# Mutating a minibinder against a Chlamydiota anti-sigma factor antagonist

The target was an anti-sigma factor antagonist from Chlamydiota, or possibly one domain of it.

Target sequence: MGVGLRIELEEVEQRVILRIDGRIDAASAPILDRKINSLIDEQHTHLILDFTRTDYLSSAGMRVLLSAIKKLKPQKGGVVLFGASEEVLEVIRMAGFDKIFRIYSSEKEALQHQSPSK

Starting binder sequence: MSPELRRRLEELVAFVVEMKSDEELRRLARENAEEARRRGLPVDSFYVRFLAFLMDYMDEHGL

A model of the two together, with the target as the first chain:
């Protein structure tokens, strides 16, 4: 099935970064959801998502992100995003989640604001 | 408008309505309207179309 989403994991400065390439829509959002849940099950409480190559973010994708934030909150963890396009940022702002999703312009800023993962 | 654009707008409104209280919806609509005016966004932009769909929902439900 060609869903147009690829996710690679990379460790940078003791942080796990999810490098996202493609579209996060109704067909592909489950892929992101499963990857995030796998990391949470492996005791990663602080996730960084690289949106630099993300072409599209649907409401299904936003549900995945909100679900992850909710799951990590009791563990004092969270989700940080960086590199989102103006189009993706606008959707997040229009939906009123720009203050809930911690979003930075660069990987360097995201690393400064996210604790090292285990 | 294209069927894909309409579907995206409808899905985004449904999502926002599901995730927010009535008061949060009123605040969201007010803030989005002010931002659209401040930026001078065109009527056919995704942003202004979303606002129109949201306000239609709110009017329909007495919000």
């Amino acid at each position: 099935m060609g869903v147009g989403l690829r996710i690679e994991l990379e460790e940078v400065e003791q942080r796990v970064i999810l490098r996202i390439d493609g579209r996060i829509d109704a067909a592909s959002a489950p892929i992101l959801d499963r990857k995030i849940n796998s990391l949470i099950d492996e005791q990663h409480t602080h996730l960084i998502l690289d949106f630099t190559r993300t072409d599209y973010l649907s409401s299904a994708g936003m549900r995945v992100l909100l679900s992850a934030i909710k799951k990590l909150k009791p563990q004092k963890g969270g989700v940080v995003l960086f590199g989102a396009s103006e189009e993706v940022l606008e959707v997040i702002r229009m939906a009123g989640f720009d203050k809930i999703f911690r979003i930075y312009s660069s990987e360097k800023e995201a690393l400064q604001h996210q604790s090292p993962s285990k | 408008m294209s069927p894909e654009l309409r579907r995206r707008l409808e899905e985004l409104v449904a999502f926002v309505v599901e995730m927010k209280s009535d008061e949060e919806l009123r605040r969201l609509a007010r803030e989005n309207a002010e931002e659209a005016r401040r930026r001078g966004l065109p009527v056919d932009s995704f942003y202004v179309r979303f606002l129109a769909f949201l306000m239609d929902y709110m009017d329909e439900h007495g919000l």

All structures and binding effects described here were computed, and none was measured.

## Trial 1: L28E

The L28E variant was predicted to lose much of the starting design's affinity. L28, in the binder's second helix, had rested against target A95, whereas glutamate found no steady partner. The binder shifted, and although its F15 now reached target A95, its M19 left target F97 and its K20 lost hydrogen bonds to the target backbone at A95 and G96. A charged group was probably a poor match for alanine's nonpolar methyl. The starting design remained the running best.

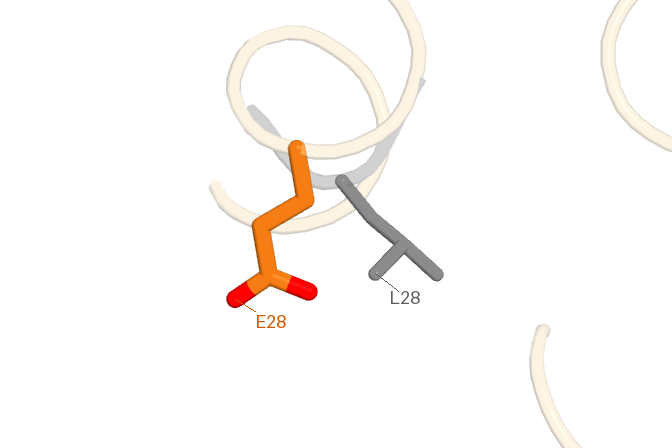
L28E with the old binder laid onto the new pose, the old side chain in gray and the new in orange; target residues, blue in other close-ups, are too distant to be drawn. Only one of the repeated predictions is pictured each time, with dashes for its possible hydrogen bonds; the description keeps to bonds found in a majority of the models.

## Trial 2: F15Q and F50L

Together, the F15Q and F50L substitutions greatly reduced predicted affinity. F15, in the binder's first helix, had lain against target S59, M62, R63, L66 and F97, while F50, in its third helix, had touched target M94. The variant could not be placed reliably on the target, so its contacts were unknown. A polar amide may have suited the largely nonpolar site around F15 badly, but the two mutations could not be judged separately.

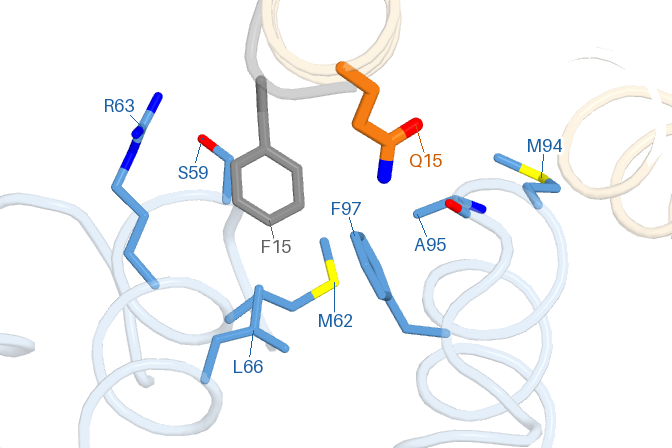
F15Q, with the variant laid onto the earlier design's pose, among target S59, M62, R63, L66 and F97.

## Trial 3: K20F

The predicted effect of K20F was much weaker binding. From a binder loop, K20 had donated hydrogen bonds to the backbone of target A95 and G96 and leaned on target F97. With phenylalanine, no dependable binding arrangement emerged. Backbone carbonyls are often left exposed where a helix ends, as the target's does here, and an aromatic ring presumably could not replace lysine's amino group as their partner.

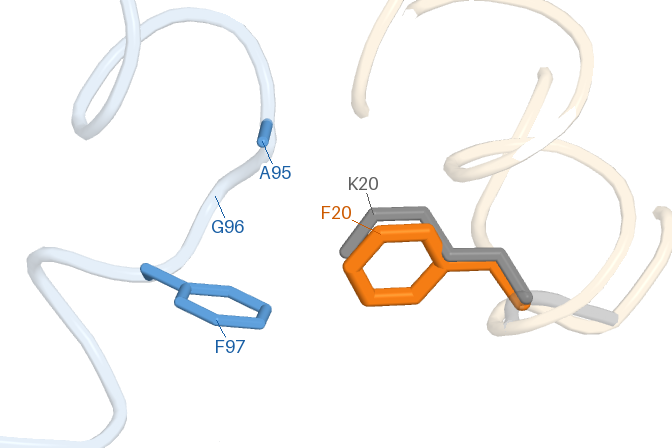
K20F beside target A95, G96 and F97.

## Trial 4: F15D

Owing to F15D, the modelled complex weakened greatly. The binder gave up the ring that had spanned target M62, L66 and F97, and its position on the target became uncertain. Because this mutation came alone, it showed that binder position 15 mattered in its own right. Aspartate is short and costly to remove from water, so it probably could neither fill the site nor tolerate burial there.

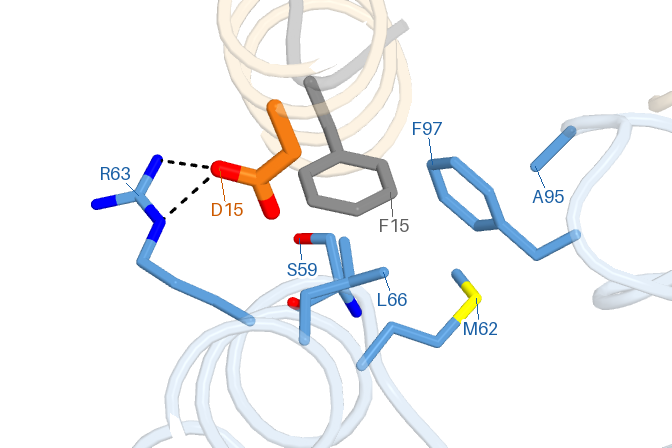
F15D among target S59, M62, R63, L66, A95 and F97.

## Trial 5: E18L and K20A

The variant carrying E18L and K20A was expected to lose a great deal of affinity. E18, in the binder's first helix, had formed a salt bridge with target R63, and binder K20 had bonded to the target backbone. Neither leucine nor alanine has a side chain capable of those interactions, and no trustworthy pose was found. Either loss, or both, could have been responsible.

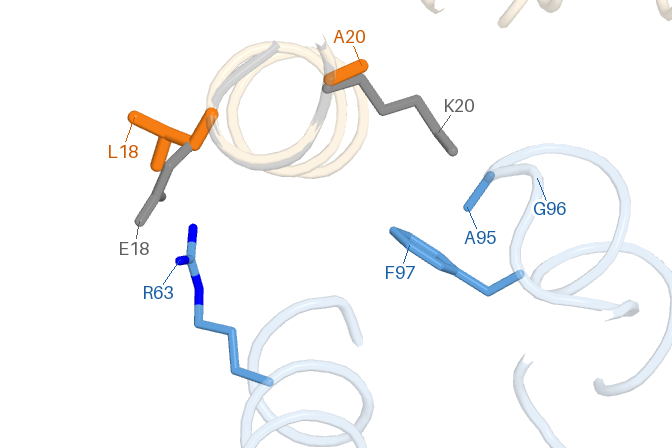
K20A and E18L, with the variant laid onto the earlier design's pose, near target R63, A95, G96 and F97.

## Trial 6: F15M

The F15M substitution reduced computed affinity, though less severely than aspartate had. Methionine kept the contacts with target S59, M62, R63 and F97 but no longer reached L66. Its nonpolar character probably preserved the binding arrangement, while its flexible chain may have been more costly to hold in place than the ring.

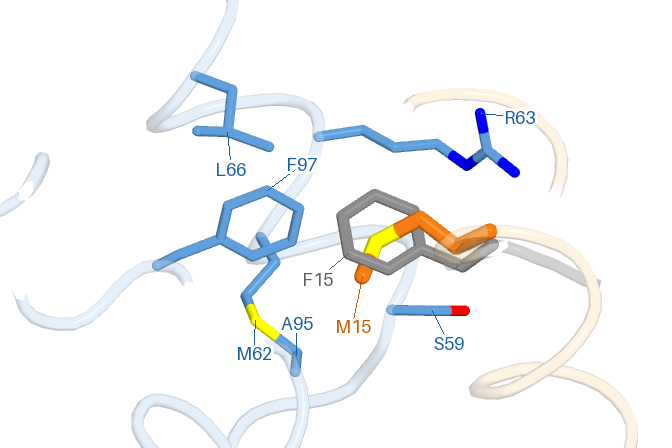
F15M with target S59, M62, R63, L66, A95 and F97.

## Trial 7: L12R and F46L

The computed effect of L12R with F46L was far weaker binding. L12, in the binder's first helix, had only grazed target M62, M94 and A95, and F46, in its third helix, had sat against target M94. The variant had no reliable placement. A long, charged arginine may have been hard to accommodate in those nonpolar surroundings, although this trial did not isolate it.

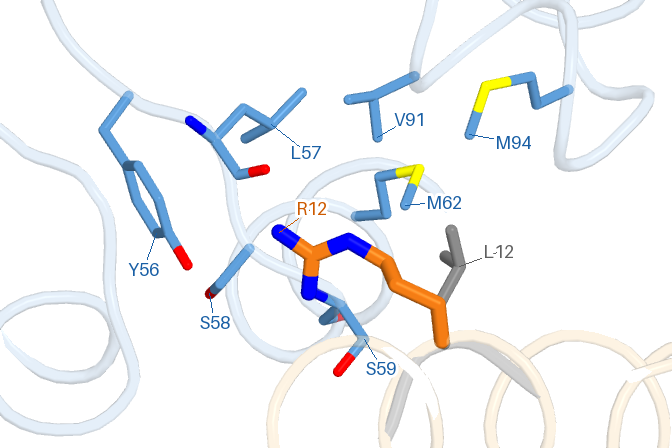
L12R, with the variant laid onto the earlier design's pose, near target Y56, L57, S59, M62, V91 and M94.

## Trial 8: E11D and F15L

Owing to E11D and F15L together, the predicted complex strengthened. In the binder's first helix, D11 only brushed target S59, as E11 had. Binder L15 kept the contacts with target S59, M62, R63 and F97 but not L66, so reaching L66 from this position was evidently dispensable. Elsewhere, binder L12 gained a backbone hydrogen bond to target S59, and binder K20 traded its hydrogen bond to target A95 for closer packing against G96.

Leucine is nonpolar, compact and less flexible than methionine, and it may have let the helix settle more snugly. Neither mutation was tried alone, however, so the credit belonged to the pair. Both were carried forward in the new running best.

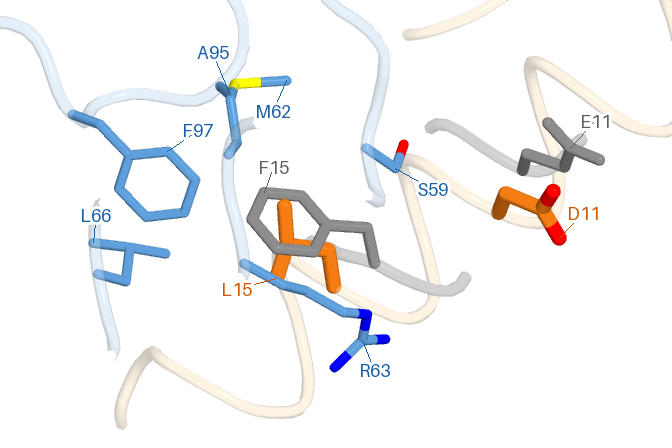
F15L and E11D with target S59, M62, R63, L66, A95 and F97.

## Trial 9: L15Q and L28F

The variant with L15Q and L28F was predicted to lose much of the running best's affinity. Glutamine replaced the binder leucine lying against target M62 and F97, and a bulky ring replaced the one against target A95. No convincing pose remained. Added polarity at the first site and crowding at the second were both plausible causes.

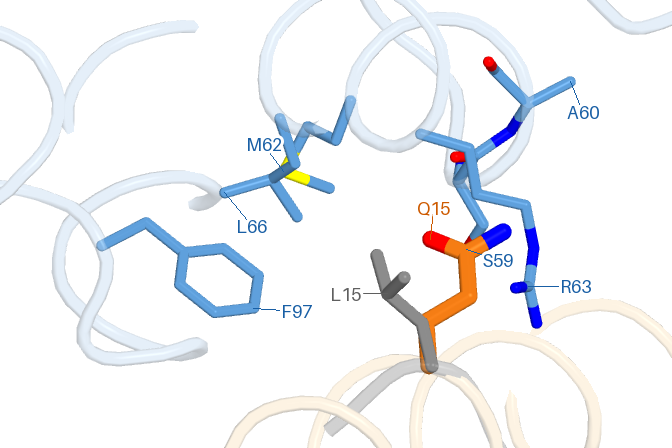
L15Q, with the variant laid onto the earlier design's pose, among target S59, M62, R63, L66 and F97.

## Trial 10: L15A and V16W

The paired L15A and V16W substitutions sharply reduced modelled affinity. Binder L15 had covered a broad patch of the target, while its helix neighbor V16 had fitted against target A95. The new contacts could not be established. Alanine may have left a hollow where tryptophan added too much bulk next door, which would mean that size mattered here as well as nonpolar character.

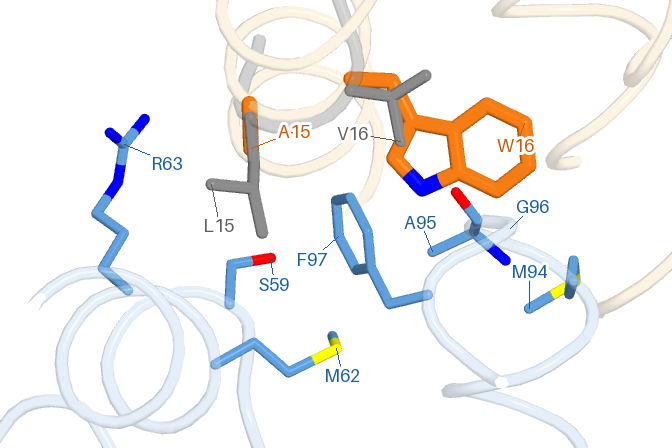
L15A and V16W, with the variant laid onto the earlier design's pose, near target S59, M62, R63, A95 and F97.

## Trial 11: K20R

The expected effect of K20R was weaker binding. Arginine kept lysine's hydrogen bond to the backbone of target G96 and its packing against G96 and F97, and it added a bond to the backbone of target A95. These contacts did not explain the decline, a reminder that an extra hydrogen bond need not improve a design.

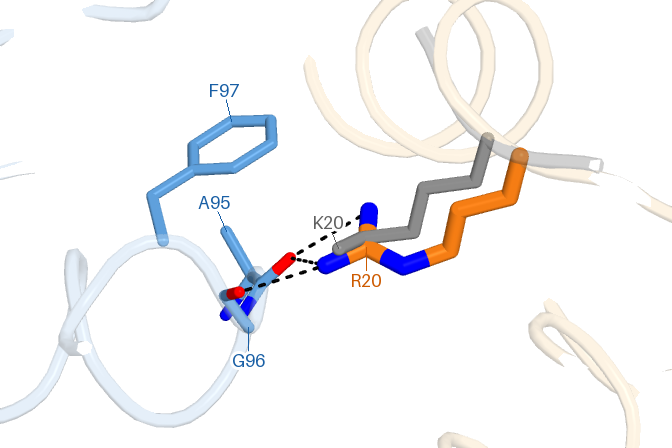
K20R next to target A95, G96 and F97.

## Trial 12: K20R and F46L

With K20R and F46L combined, the modelled complex stayed about as strong as the running best. Binder R20 bonded to the backbone of target A95 and G96 but lacked lysine's packing, while binder L46 touched target M94 as phenylalanine had. Binder R8 gained a hydrogen bond to the backbone of target L57, and binder L12 lost its bond to target S59.

Since K20R alone had been unfavorable, F46L may have offset it. The tolerance for leucine also pointed to L12R as the likelier problem in trial 7. Neither K20R nor F46L was kept.

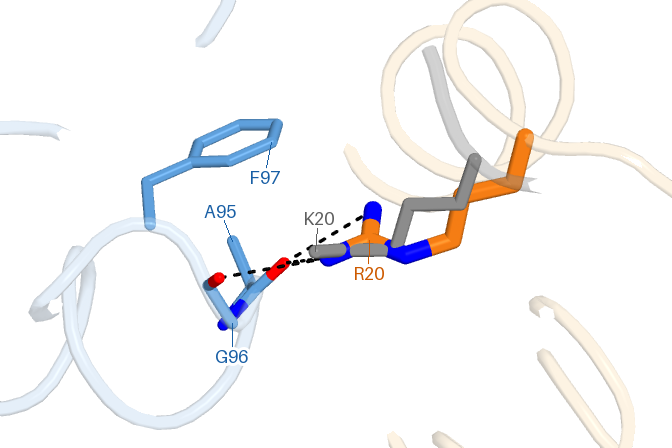
K20R in the double mutant, with target A95, G96 and F97.

## Trial 13: Y47R

The Y47R variant was predicted to gain affinity. Y47, in the binder's third helix, had lain against target E90 and M94. Arginine retained the M94 contact and formed a salt bridge with E90. Meanwhile, binder K20 recovered its hydrogen bond to target A95 and gave up its packing against G96.

Arginine probably suited this spot because its hydrocarbon stem could lie along the methionine while its positive tip met the glutamate. Y47R joined E11D and F15L in the running best.

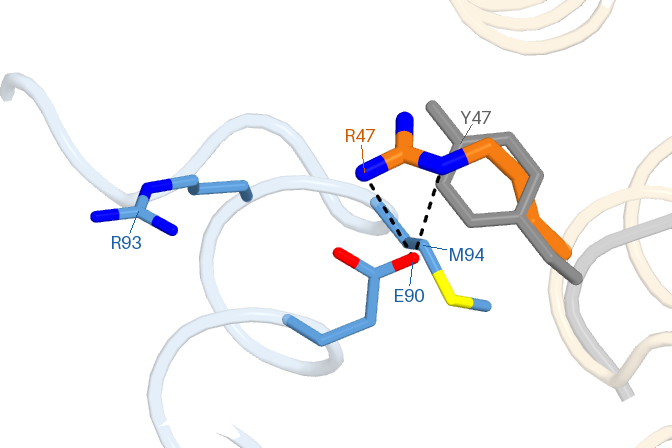
Y47R beside target E90, R93 and M94.

## Trial 14: R39M and F46L

The R39M and F46L substitutions were together roughly neutral for predicted affinity. R39, in the binder's second helix, had formed a salt bridge with target E90, whereas methionine made no lasting contact. Binder L46 again maintained the contact with target M94. With binder R47 also engaging E90, the R39 bridge may have been expendable, or F46L may have masked its loss. The running best was unchanged.

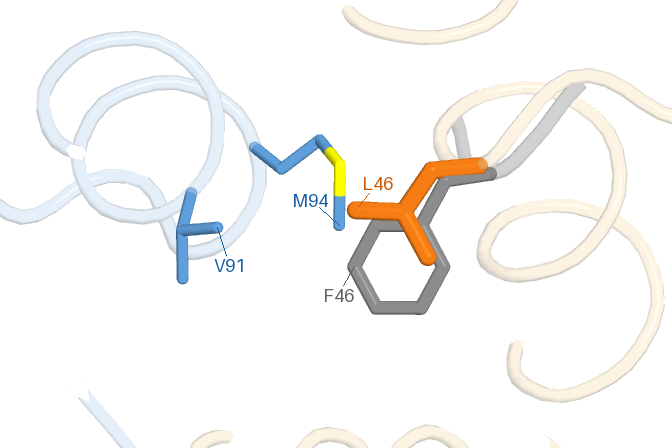
F46L near target V91 and M94.

## Trial 15: L28F

The modelled effect of L28F alone was much weaker binding. Phenylalanine touched target M94 in addition to A95, leucine's partner. However, binder K20 lost its hydrogen bonds to target A95 and G96, and binder D11 lost a backbone hydrogen bond that it made to target S59 in the running best. The larger ring probably acted as a wedge, gaining local contact while disturbing the fit elsewhere.

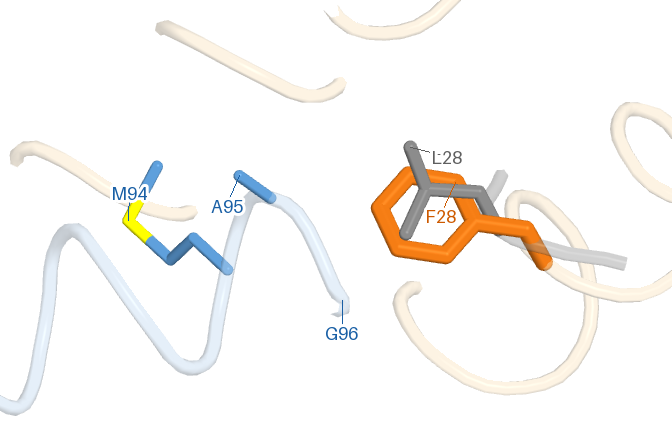
L28F with target M94, A95 and G96.

## Trial 16: E18Q and F50I

Owing to E18Q and F50I, the computed complex became far weaker. Binder Q18 made a hydrogen bond to target R63 in place of the salt bridge, and binder I50 did not sustain the ring's contact with target M94. Binder D11 and L12 lost their backbone bonds to target S59, while binder K20 exchanged its bond to target A95 for packing against G96. Lost charge pairing and shorter nonpolar reach could each have contributed.

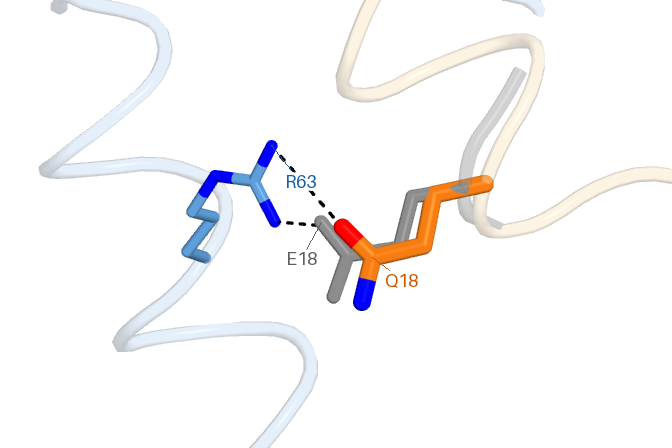
E18Q beside target R63.

## Trial 17: R47Q

The R47Q variant was expected to suffer a large loss of affinity. Glutamine still touched target M94 but could not form the salt bridge with E90. The bonds from binder D11 and L12 to target S59, and from binder K20 to target A95, also disappeared. Tyrosine, arginine and glutamine had all contacted M94, so positive charge was the likeliest source of arginine's advantage.

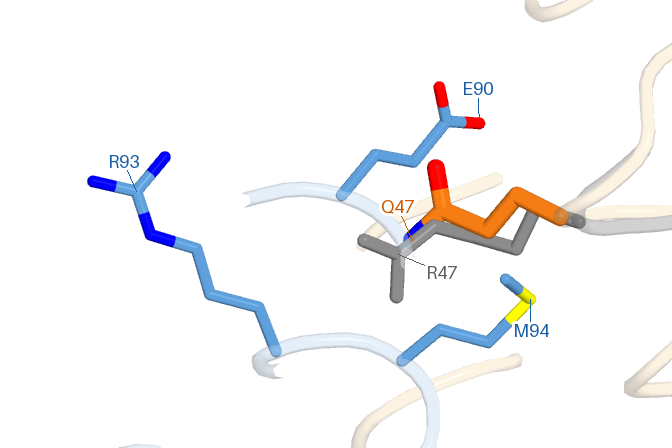
R47Q near target E90, R93 and M94.

## Trial 18: L12K and L28Q

The L12K and L28Q substitutions together reduced predicted affinity severely. Binder L12 had made a backbone hydrogen bond to target S59, and binder L28 had rested on target A95. The variant could not be positioned with any certainty. As in trials 1 and 7, a polar or charged side chain at these positions probably clashed with nonpolar surroundings, though each mutation's share was unknown.

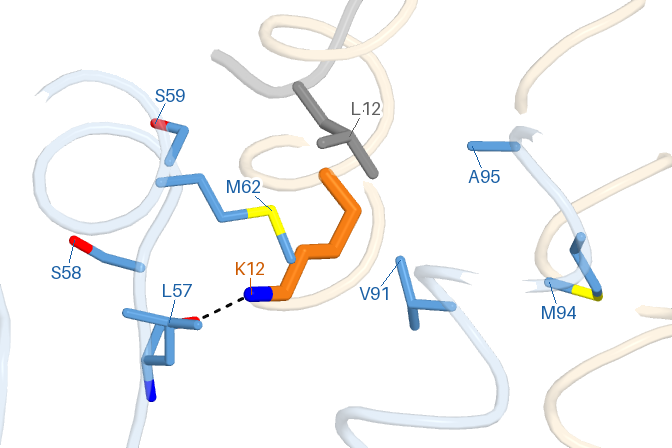
L12K among target L57, S59, M62, V91, M94 and A95.

## Trial 19: K20N and L28I

The predicted effect of K20N with L28I was far weaker binding. Binder N20 held none of lysine's contacts with target A95, G96 and F97, and binder I28 only skimmed target A95, G96 and K99. The binder shifted, and its D11 and L12 lost their backbone bonds to target S59. Asparagine was perhaps too short to reach the target backbone, and isoleucine's different branching may have spoiled the fit against A95.

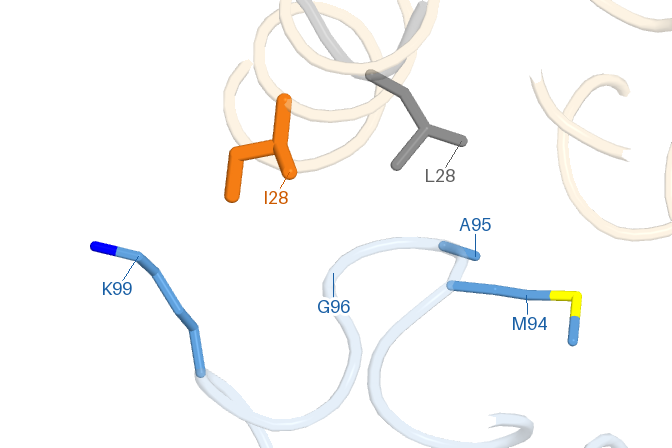
L28I with target M94, A95, G96 and K99.

## The final design

The best design overall came from trial 13 and carried E11D, F15L and Y47R. It was predicted to bind far better than the starting design, and its interface was modelled with confidence.

Final binder sequence: MSPELRRRLEDLVALVVEMKSDEELRRLARENAEEARRRGLPVDSFRVRFLAFLMDYMDEHGL

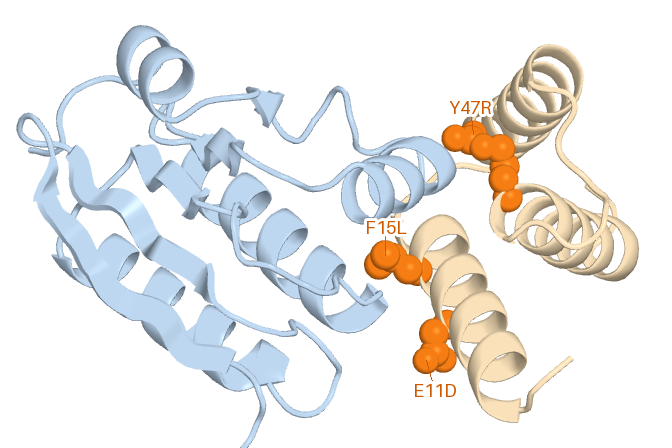
The whole final complex, with the target in pale blue, the binder in pale orange and the side chains that differ from the start as orange spheres.

## What this target wants from a binder

The predictions favored a closely fitted nonpolar center. Binder position 15, facing target M62 and F97, did best as leucine, introduced together with D11. Binder L28 was preferred against target A95, and binder L12 was best left alone, although it was changed only in pairs. Binder V16 and M19 extended the nonpolar surface, while F46 and F50 covered target M94, with leucine apparently acceptable at 46.

Around that center, the predictions favored specific polar partners: binder K20 for the backbone of target A95 and G96, binder R47 for target E90 and, on less direct evidence, binder E18 for target R63. Binder R39 seemed less important in the presence of R47 and L46. Binder R8 and N32 made hydrogen bonds to target Y56 and the backbone of target M94, respectively, but were never varied.

The predictions argued against charged or polar side chains at binder positions 12, 15 and 28, against large rings at 28 and possibly 16, against removing the positive charge at 47, and against replacing K20, where even arginine brought no gain.